# Fitting an antibody Fv to the UPF0102 protein HOH53_03595

The target is HOH53_03595, a UPF0102 protein from Bacteroidota, shown here as what may be a single domain.

Target sequence: MADHNDLGDLGEDLAVSHLMKSGYSILDRNWRYGREEIDIIALKDNDLAIVEVKTRASDYFGNPEEFVSRKKQAHLIRAANAYVQRNDLDVEVRFDVVGIILNQDAQ

Starting antibody Fv: VH: DVQLKQSGSSLVQPSQSLSVTCTVSGFSLTSKSVHWVRQSPGKGLEWLGVIYSNGSTEYNAAFISRLSITKDNSKSQVFFKMNSLQARDTAIYYCARLPFMSPLGKVENYWGQGTSVTVSS VL: DIQVTQTPSSLSASLGGKVTITCKTSQDILNKMAWYQHKPGKGPRLLIHYASTLQPGIPSRFSGSGSGRDYSFSISNLEPEDIATYYCLQYYQLLTFGGGTKLEIK

The two are predicted to dock like this:
């Protein structure tokens, strides 16, 4: 009964912990707008971070595709603008990708 | 302090339009959104739509074809218009500041006094 | 749009008793559920936000709980002033009120 997360969920939890240790407050996770989902929305001072989490196993040697398609980029920008407007925020928006590499030895 | 004051009650004939003005104070329409809600005997409270600080709007899908929300930032006024009213639209209409930003600021709950609208005949 | 199903539609209970109202949503709303009290002639009064956080000045006999798609609201030690209609509100994606629960005290 101890497996609370798959690989992606564990990576996302680690990204949250990292952001909080860096002084961010987590505003939302898995926030949906249209067909898009923002993994993490976090705030530090006036910087609103729109965070995409990329999780890889430690034995993965290929170049991860870190680029978001132009269509997805446009959707993420629209989603971020919607979030800012719906929450009456006066912030500067940034888009981040956080890479997480996990050891497959179940440690 | 935050106040929302609405134009007065209306008796409306079927198929006619409703217009309600919400005058706000204690905040700027350039920084904060205003929501519209109605309370009817048949359906209780219903969210109708919102106008955001940048002037964009979002509407409840059930009302989008007959609802228009606009504003004048310099006059601190929000204008609500609903077309093609029917008997089921008899309700009290409110402009309001509603909760949506729990981590960043105070949770808001400020309502106008309500505008009673009766659709007769 | 997120659908909200509130049950029951009406309740009758005794003074000093306890009632529970539930709201179910069509998707996870990440605890962005609020509970309102509405009396005739007054604007809706916010009791609880973020599923379980009591507003300042609201008696502790009001409580909320739940997560995901399932949320509950309870009033213990019922008093005559609790006669009202109660609504849940999801505010995760736009806003959706529940259908309301009319509370009467016999």

The site spans strand residues Ser25 to Arg32 and Leu43, helix residues Tyr83, Gln85, Arg86 and Asn87, and loop residues Asp88 and Leu89. Binder residues always carry VH or VL and are numbered sequentially along each chain; other residues are the target's.

Every structure and outcome here is computed by a model, and none is measured. Each step makes swaps in the template, the best design so far, and is compared with it.

## Step 1

What is the verdict on VH Tyr52Trp/Pro103Gly? Strongly detrimental, by prediction. VH Trp52 still rests against Gln85 and Arg86, but neighboring VH Ser53 and VH Asn54 lose their hydrogen bonds to Gln85, perhaps displaced by the larger ring. VH Gly103 only grazes Leu27, where proline packed. The starting design remains the template.

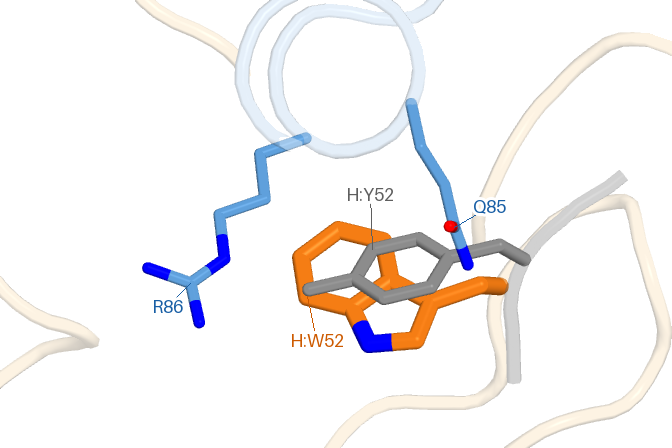
VH Tyr52Trp beside Gln85 and Arg86, with the old side chain gray, the new one orange and target residues blue. These views use one predicted model apiece and draw its polar contacts as dashes; the text goes by what most predictions agree on, which may be fewer bonds.

## Step 2

Does VH Ser33Leu with VL Leu30Lys impair binding? No, it is predicted to improve it. VH Leu33 trades serine's side-chain hydrogen bond to Asp88 for packing against Arg86 and Asp88, keeping the backbone bond. VL Lys30 hydrogen-bonds to the backbone of Arg29, which leucine only brushed.

VH Met101 also gains contact with Trp31, Tyr83 and Asn87. Together these gains may outweigh the lost VL Lys32 salt bridge to Asp28 and VL Tyr92 bond to Arg32. Both swaps enter the template.

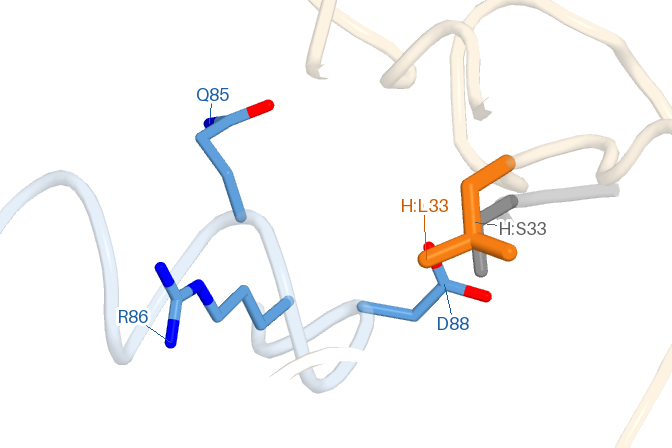
VH Ser33Leu with Gln85, Arg86 and Asp88.

## Step 3

Would VH Ser31Gly with VL Tyr92Met hurt how the binder sticks? Yes, it is predicted to hurt badly. VH position 31 hardly reaches Asp88 either way, but VL Met92 gives up most of tyrosine's packing on Trp31. VH residues 100 to 102 also lose contacts with Arg86, Trp31 and Asn87, which the returning Asp28 salt bridge apparently cannot offset. The template stands.

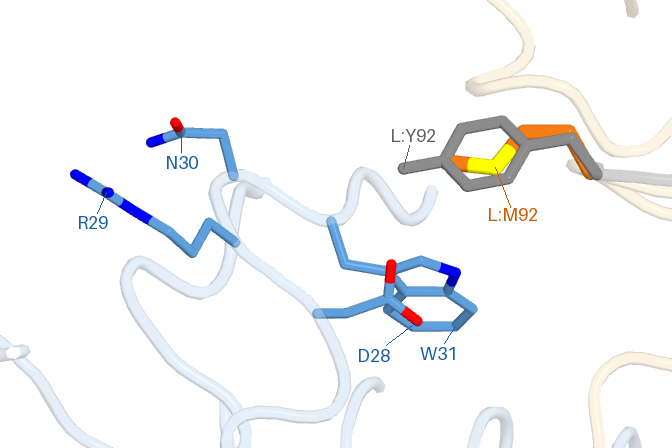
VL Tyr92Met with Asp28, Arg29, Asn30 and Trp31.

## Step 4

Would I regret ordering VH Pro99Leu/Met101Leu/Pro103Ala with VL Tyr92Asp? No, predicted binding improves. In CDR-H3, VH Leu99 reaches Asn87, where proline had no stable contact. VH Leu101 packs there too, giving up methionine's contacts with Trp31 and Tyr83, while VH Ala103 stays on Leu27. VL Lys32 regains its salt bridge to Asp28, and VL Lys30 packs on Arg29.

VL Asp92 loses the Trp31 packing and puts a negative charge near Asp28, so it may be a cost that the other swaps cover. All four enter the template, with none individually credited.

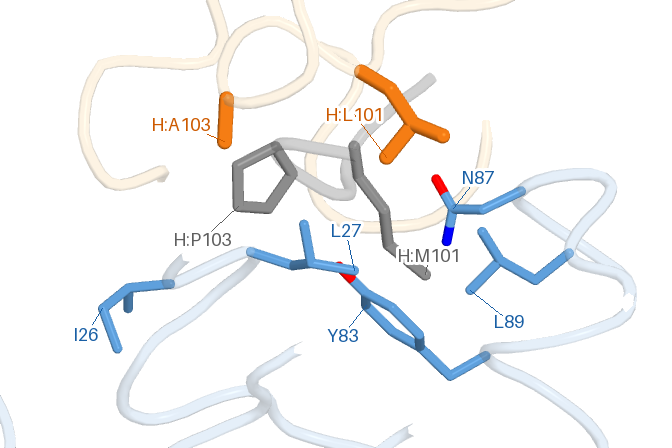
VH Met101Leu/Pro103Ala near Leu27, Tyr83 and Asn87, with the old binder laid onto the new pose.

## Step 5

True or false: VH Glu58Gln/Leu99Arg/Leu101Tyr/Leu104Phe binds less tightly than the template. True, by a wide predicted margin, and no reliable pose emerges. Glutamine cannot keep the VH Glu58 salt bridge to Arg86. Bulkier residues also replace the leucines on Asn87 and VH Leu104, which lies on Leu27 and Leu43. Lost charge or crowding could be responsible. The template is kept.

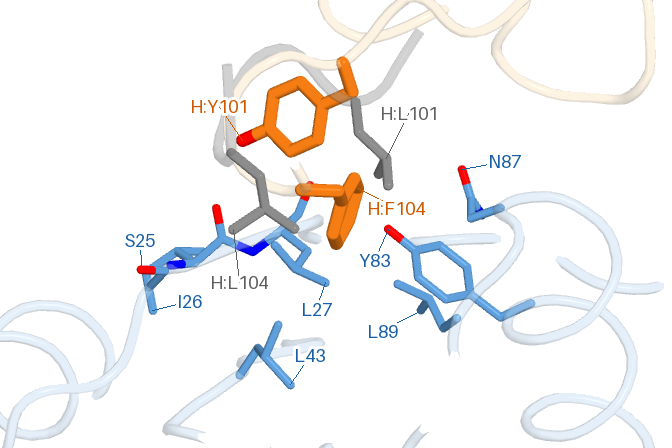
VH Leu101Tyr/Leu104Phe near Leu27, Leu43 and Asn87, with the variant laid onto the template's pose.

## Step 6

Is VH Leu33Tyr/Glu58Gln with VL Lys32Asn/Gln93Met expected to raise or lower affinity? To lower it sharply, with no trustworthy pose. The swaps remove the charges pairing with Arg86 and Asp28, along with the VL Gln93 amide, in a residue that hydrogen-bonds to Arg86 and the Arg32 backbone. A large ring also replaces VH Leu33 beside Arg86 and Asp88. None is carried forward.

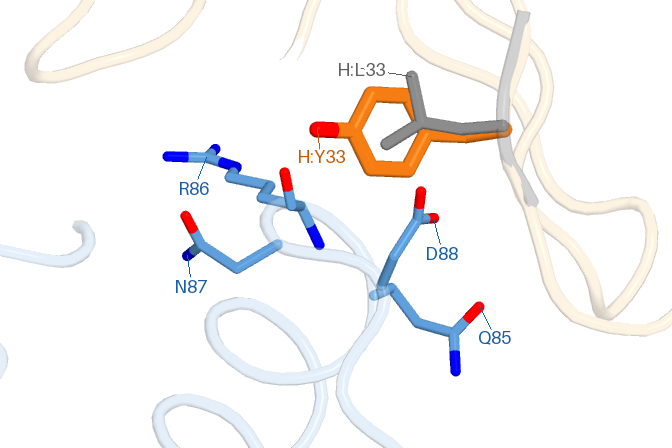
VH Leu33Tyr near Arg86 and Asp88, with the variant laid onto the template's pose.

## Step 7

What is the verdict on VH Lys32Arg/Tyr52His/Ser53Asn/Leu104Trp? The prediction is strongly detrimental, and the model cannot place the binder with confidence. VH Lys32 and VH Ser53 only skim the target. Likelier causes are the smaller, more polar histidine facing Gln85 and Arg86, or tryptophan crowding Leu27 and Leu43. The template is unchanged.

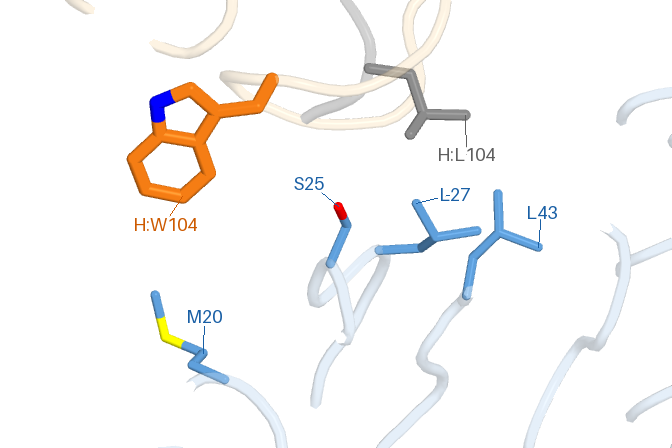
VH Leu104Trp with Met20, Ser25, Leu27 and Leu43.

## Step 8

Does VH Thr30Ser/Leu33Gly with VL Lys30Leu/Leu95Trp impair binding? No, predicted binding stays about level. VH position 30 remains out of contact. VH Gly33 sheds leucine's packing but keeps the backbone bond to Asp88, and VL Leu30 loosens the contact with Arg29. Meanwhile VL Trp95 gains packing on Arg86 as VL Leu94 loses it, and VL Asp92 no longer sits close to Asp28. Gains and losses may cancel, and the template stays.

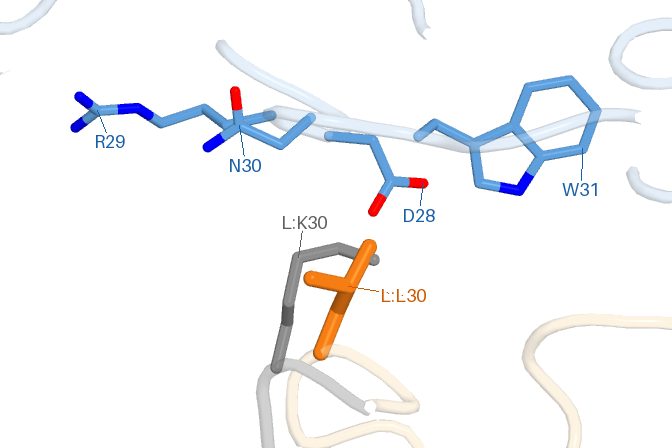
VL Lys30Leu with Asp28, Arg29, Asn30 and Trp31.

## Step 9

Would VH Leu33Ser/Lys106Arg hurt binding? No, the model suggests little effect. VH Ser33 exchanges packing for a side-chain hydrogen bond to Asp88 and retains the backbone bond. VH Arg106 merely brushes Asn87 to Leu89, where lysine had no lasting contact. Leucine therefore seems dispensable at VH position 33 in this setting, though the template keeps it.

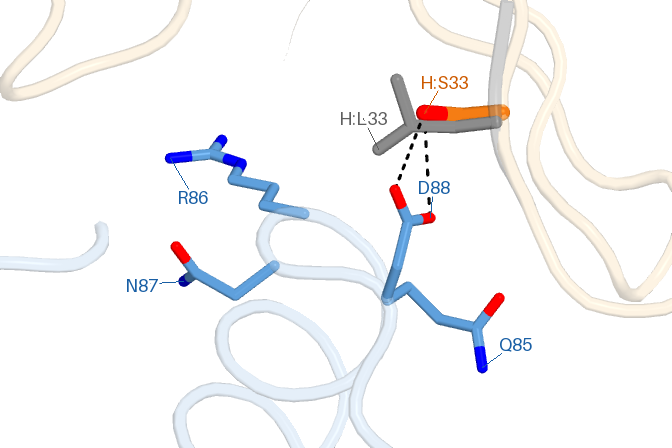
VH Leu33Ser with Gln85, Arg86, Asn87 and Asp88.

## Step 10

Would I regret ordering VH Leu33Phe/Tyr52Lys? Probably: predicted binding is far worse, with no dependable pose. Phenylalanine may be too large where the VH backbone meets Asp88. Lysine removes the ring lying on Gln85 and Arg86 and could repel that arginine. Neither swap is kept.

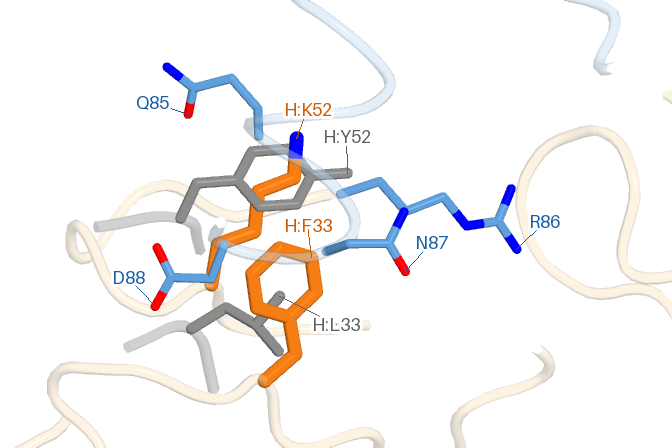
VH Leu33Phe/Tyr52Lys with Gln85, Arg86, Asn87 and Asp88.

## Step 11

True or false: VH Tyr52Leu/Glu58Tyr/Leu99Ile with VL Gln27Phe binds less tightly than the template. True, according to the prediction. VH Leu52 holds Gln85 but loses Arg86, VH Tyr58 replaces the Arg86 salt bridge with packing, and VL Gln93 loses its bond to that arginine. VH Ile99 adds packing on Asp88 and VL Phe27 on Arg32, seemingly too little to repay the losses at Arg86. The template holds.

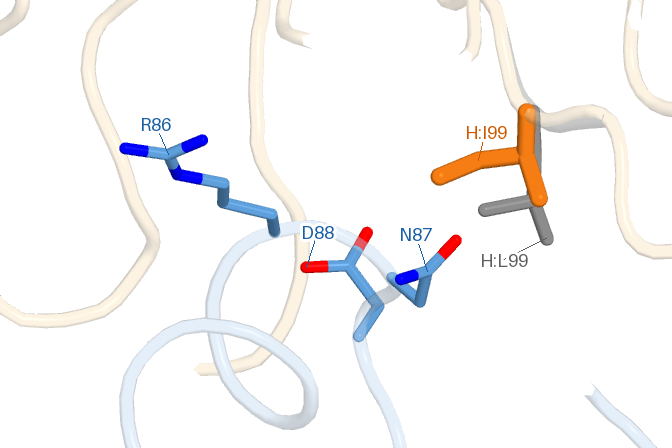
VH Leu99Ile with Arg86, Asn87 and Asp88.

## Step 12

Is VH Arg97Ser/Leu99Phe/Leu101Phe with VL Lys30Ala expected to raise or lower affinity? To lower it greatly. Both phenylalanines pack on Asn87, and VH Phe101 also reaches Leu27 and Tyr83. However, VH Ser97 loses the Asp88 salt bridge, VL Ala30 leaves Arg29, and VH Leu33 stops packing. Extra aromatic surface appears unable to replace these contacts, so the template remains.

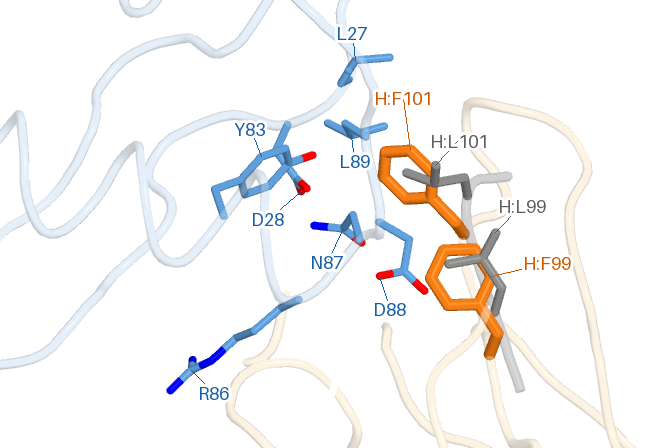
VH Leu99Phe/Leu101Phe near Leu27, Tyr83, Asn87 and Asp88.

## Step 13

What is the verdict on VH Ser53Asn/Leu99Asp with VL Asp92Glu/Leu94Ile? Strongly detrimental in the model. VH Asp99 replaces packing on Asn87 with a negative charge near Asp88, and the VH Arg97 salt bridge disappears, plausibly as a result. VH Asn53 drops a faint contact with Gln85. VL Glu92 still faces the like-charged Asp28, and VL Ile94 still packs on Arg86. A new VL Lys30 salt bridge to Asp28 does not rescue the variant, which is set aside.

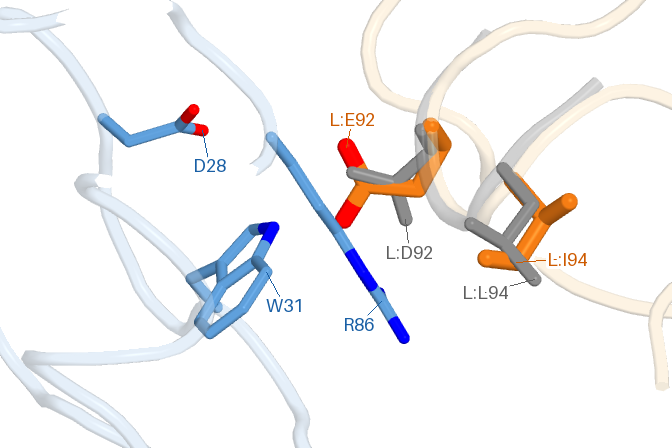
VL Asp92Glu/Leu94Ile with Asp28, Trp31 and Arg86.

## Step 14

Does VH Leu33Tyr/Tyr52Phe/Ser53Gly/Leu101Gly impair binding? Yes, severely by prediction, and no convincing pose is found. VH Phe52 keeps its ring and VH Ser53 had little contact to lose, but VH Gly101 removes a side chain from Asn87. As in steps 6 and 10, an aromatic at VH position 33 accompanies the loss, suggesting limited room there. The template is retained.

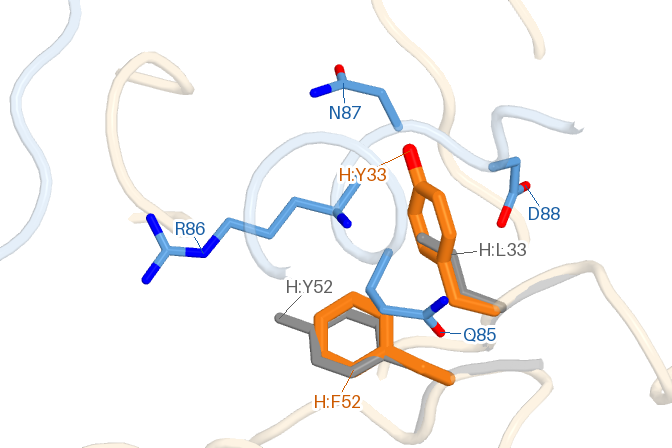
VH Leu33Tyr/Tyr52Phe near Gln85, Arg86 and Asp88, with the variant laid onto the template's pose.

## Step 15

Would VH Ser31Pro/Asn54Ser/Leu99Val with VL Leu94Val hurt binding? Yes, it is predicted to. The shorter VH Val99 scarcely reaches Asn87, and VH Ser54 keeps a hydrogen bond to Gln85 but loses the packing. VH Pro31 leaves Asp88 and may reshape CDR-H1, since VH Leu33 loses its backbone bond there. VL Val94 still meets Arg86. The template stays.

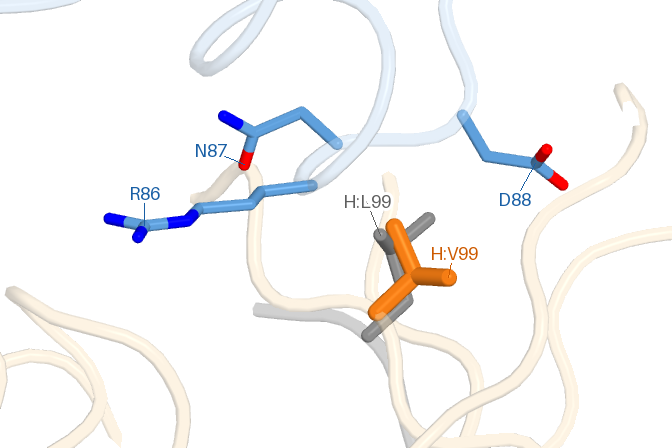
VH Leu99Val with Arg86, Asn87 and Asp88.

## Step 16

Would I regret ordering VH Gly105Lys/Lys106Arg? Not really; predicted binding is about unchanged. Neither original residue holds the target steadily. VH Lys105 does not either, and VH Arg106 only grazes Asn87 to Leu89. The added charge finds no partner, and the template is kept.

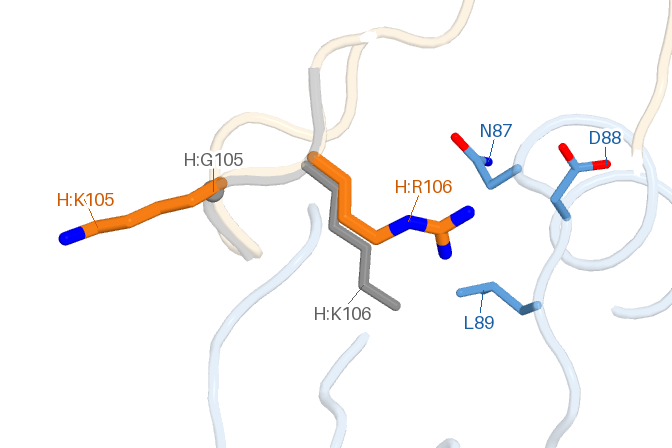
VH Gly105Lys/Lys106Arg with Asn87, Asp88 and Leu89.

## What this target wants

The best design comes from step 4 and carries VH Ser33Leu/Pro99Leu/Met101Leu/Pro103Ala with VL Leu30Lys/Tyr92Asp. It is predicted to bind better than the starting design, with moderate confidence in the interface.

Final sequence: VH: DVQLKQSGSSLVQPSQSLSVTCTVSGFSLTSKLVHWVRQSPGKGLEWLGVIYSNGSTEYNAAFISRLSITKDNSKSQVFFKMNSLQARDTAIYYCARLLFLSALGKVENYWGQGTSVTVSS VL: DIQVTQTPSSLSASLGGKVTITCKTSQDIKNKMAWYQHKPGKGPRLLIHYASTLQPGIPSRFSGSGSGRDYSFSISNLEPEDIATYYCLQYDQLLTFGGGTKLEIK

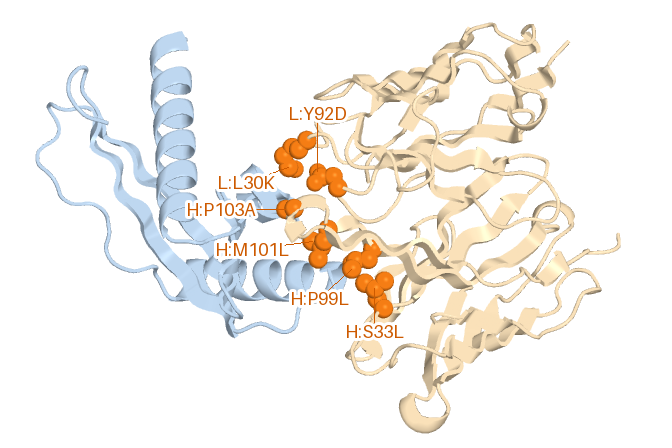
The final complex, with the target pale blue, the binder pale orange and side chains that differ from the start as orange spheres.

Swaps always came in groups, so preferences at single positions are inferences. The predictions favor complementary charges: VH Glu58 for Arg86, VH Arg97 for Asp88 and VL Lys32 for Asp28. They also favor surrounding Gln85 and Arg86 with the ring of VH Tyr52, the amides of VH Asn54 and VL Gln93, and the aliphatic VL Leu94.

In CDR-H3, they favor leucines at VH 99 and 101 against Asn87, with VH Ala103 on Leu27 and VH Leu104 on Leu27 and Leu43. VH position 33 needs to keep its backbone near Asp88 and accepts leucine, serine or glycine. VH 105 and 106 appear tolerant, while VL Asp92 has no demonstrated benefit of its own.

The predictions argue against aromatics at VH 33 or 104, replacing VH Tyr52, an acid at VH 99 beside Asp88, and giving up the salt bridges to Arg86 or Asp88 for extra packing.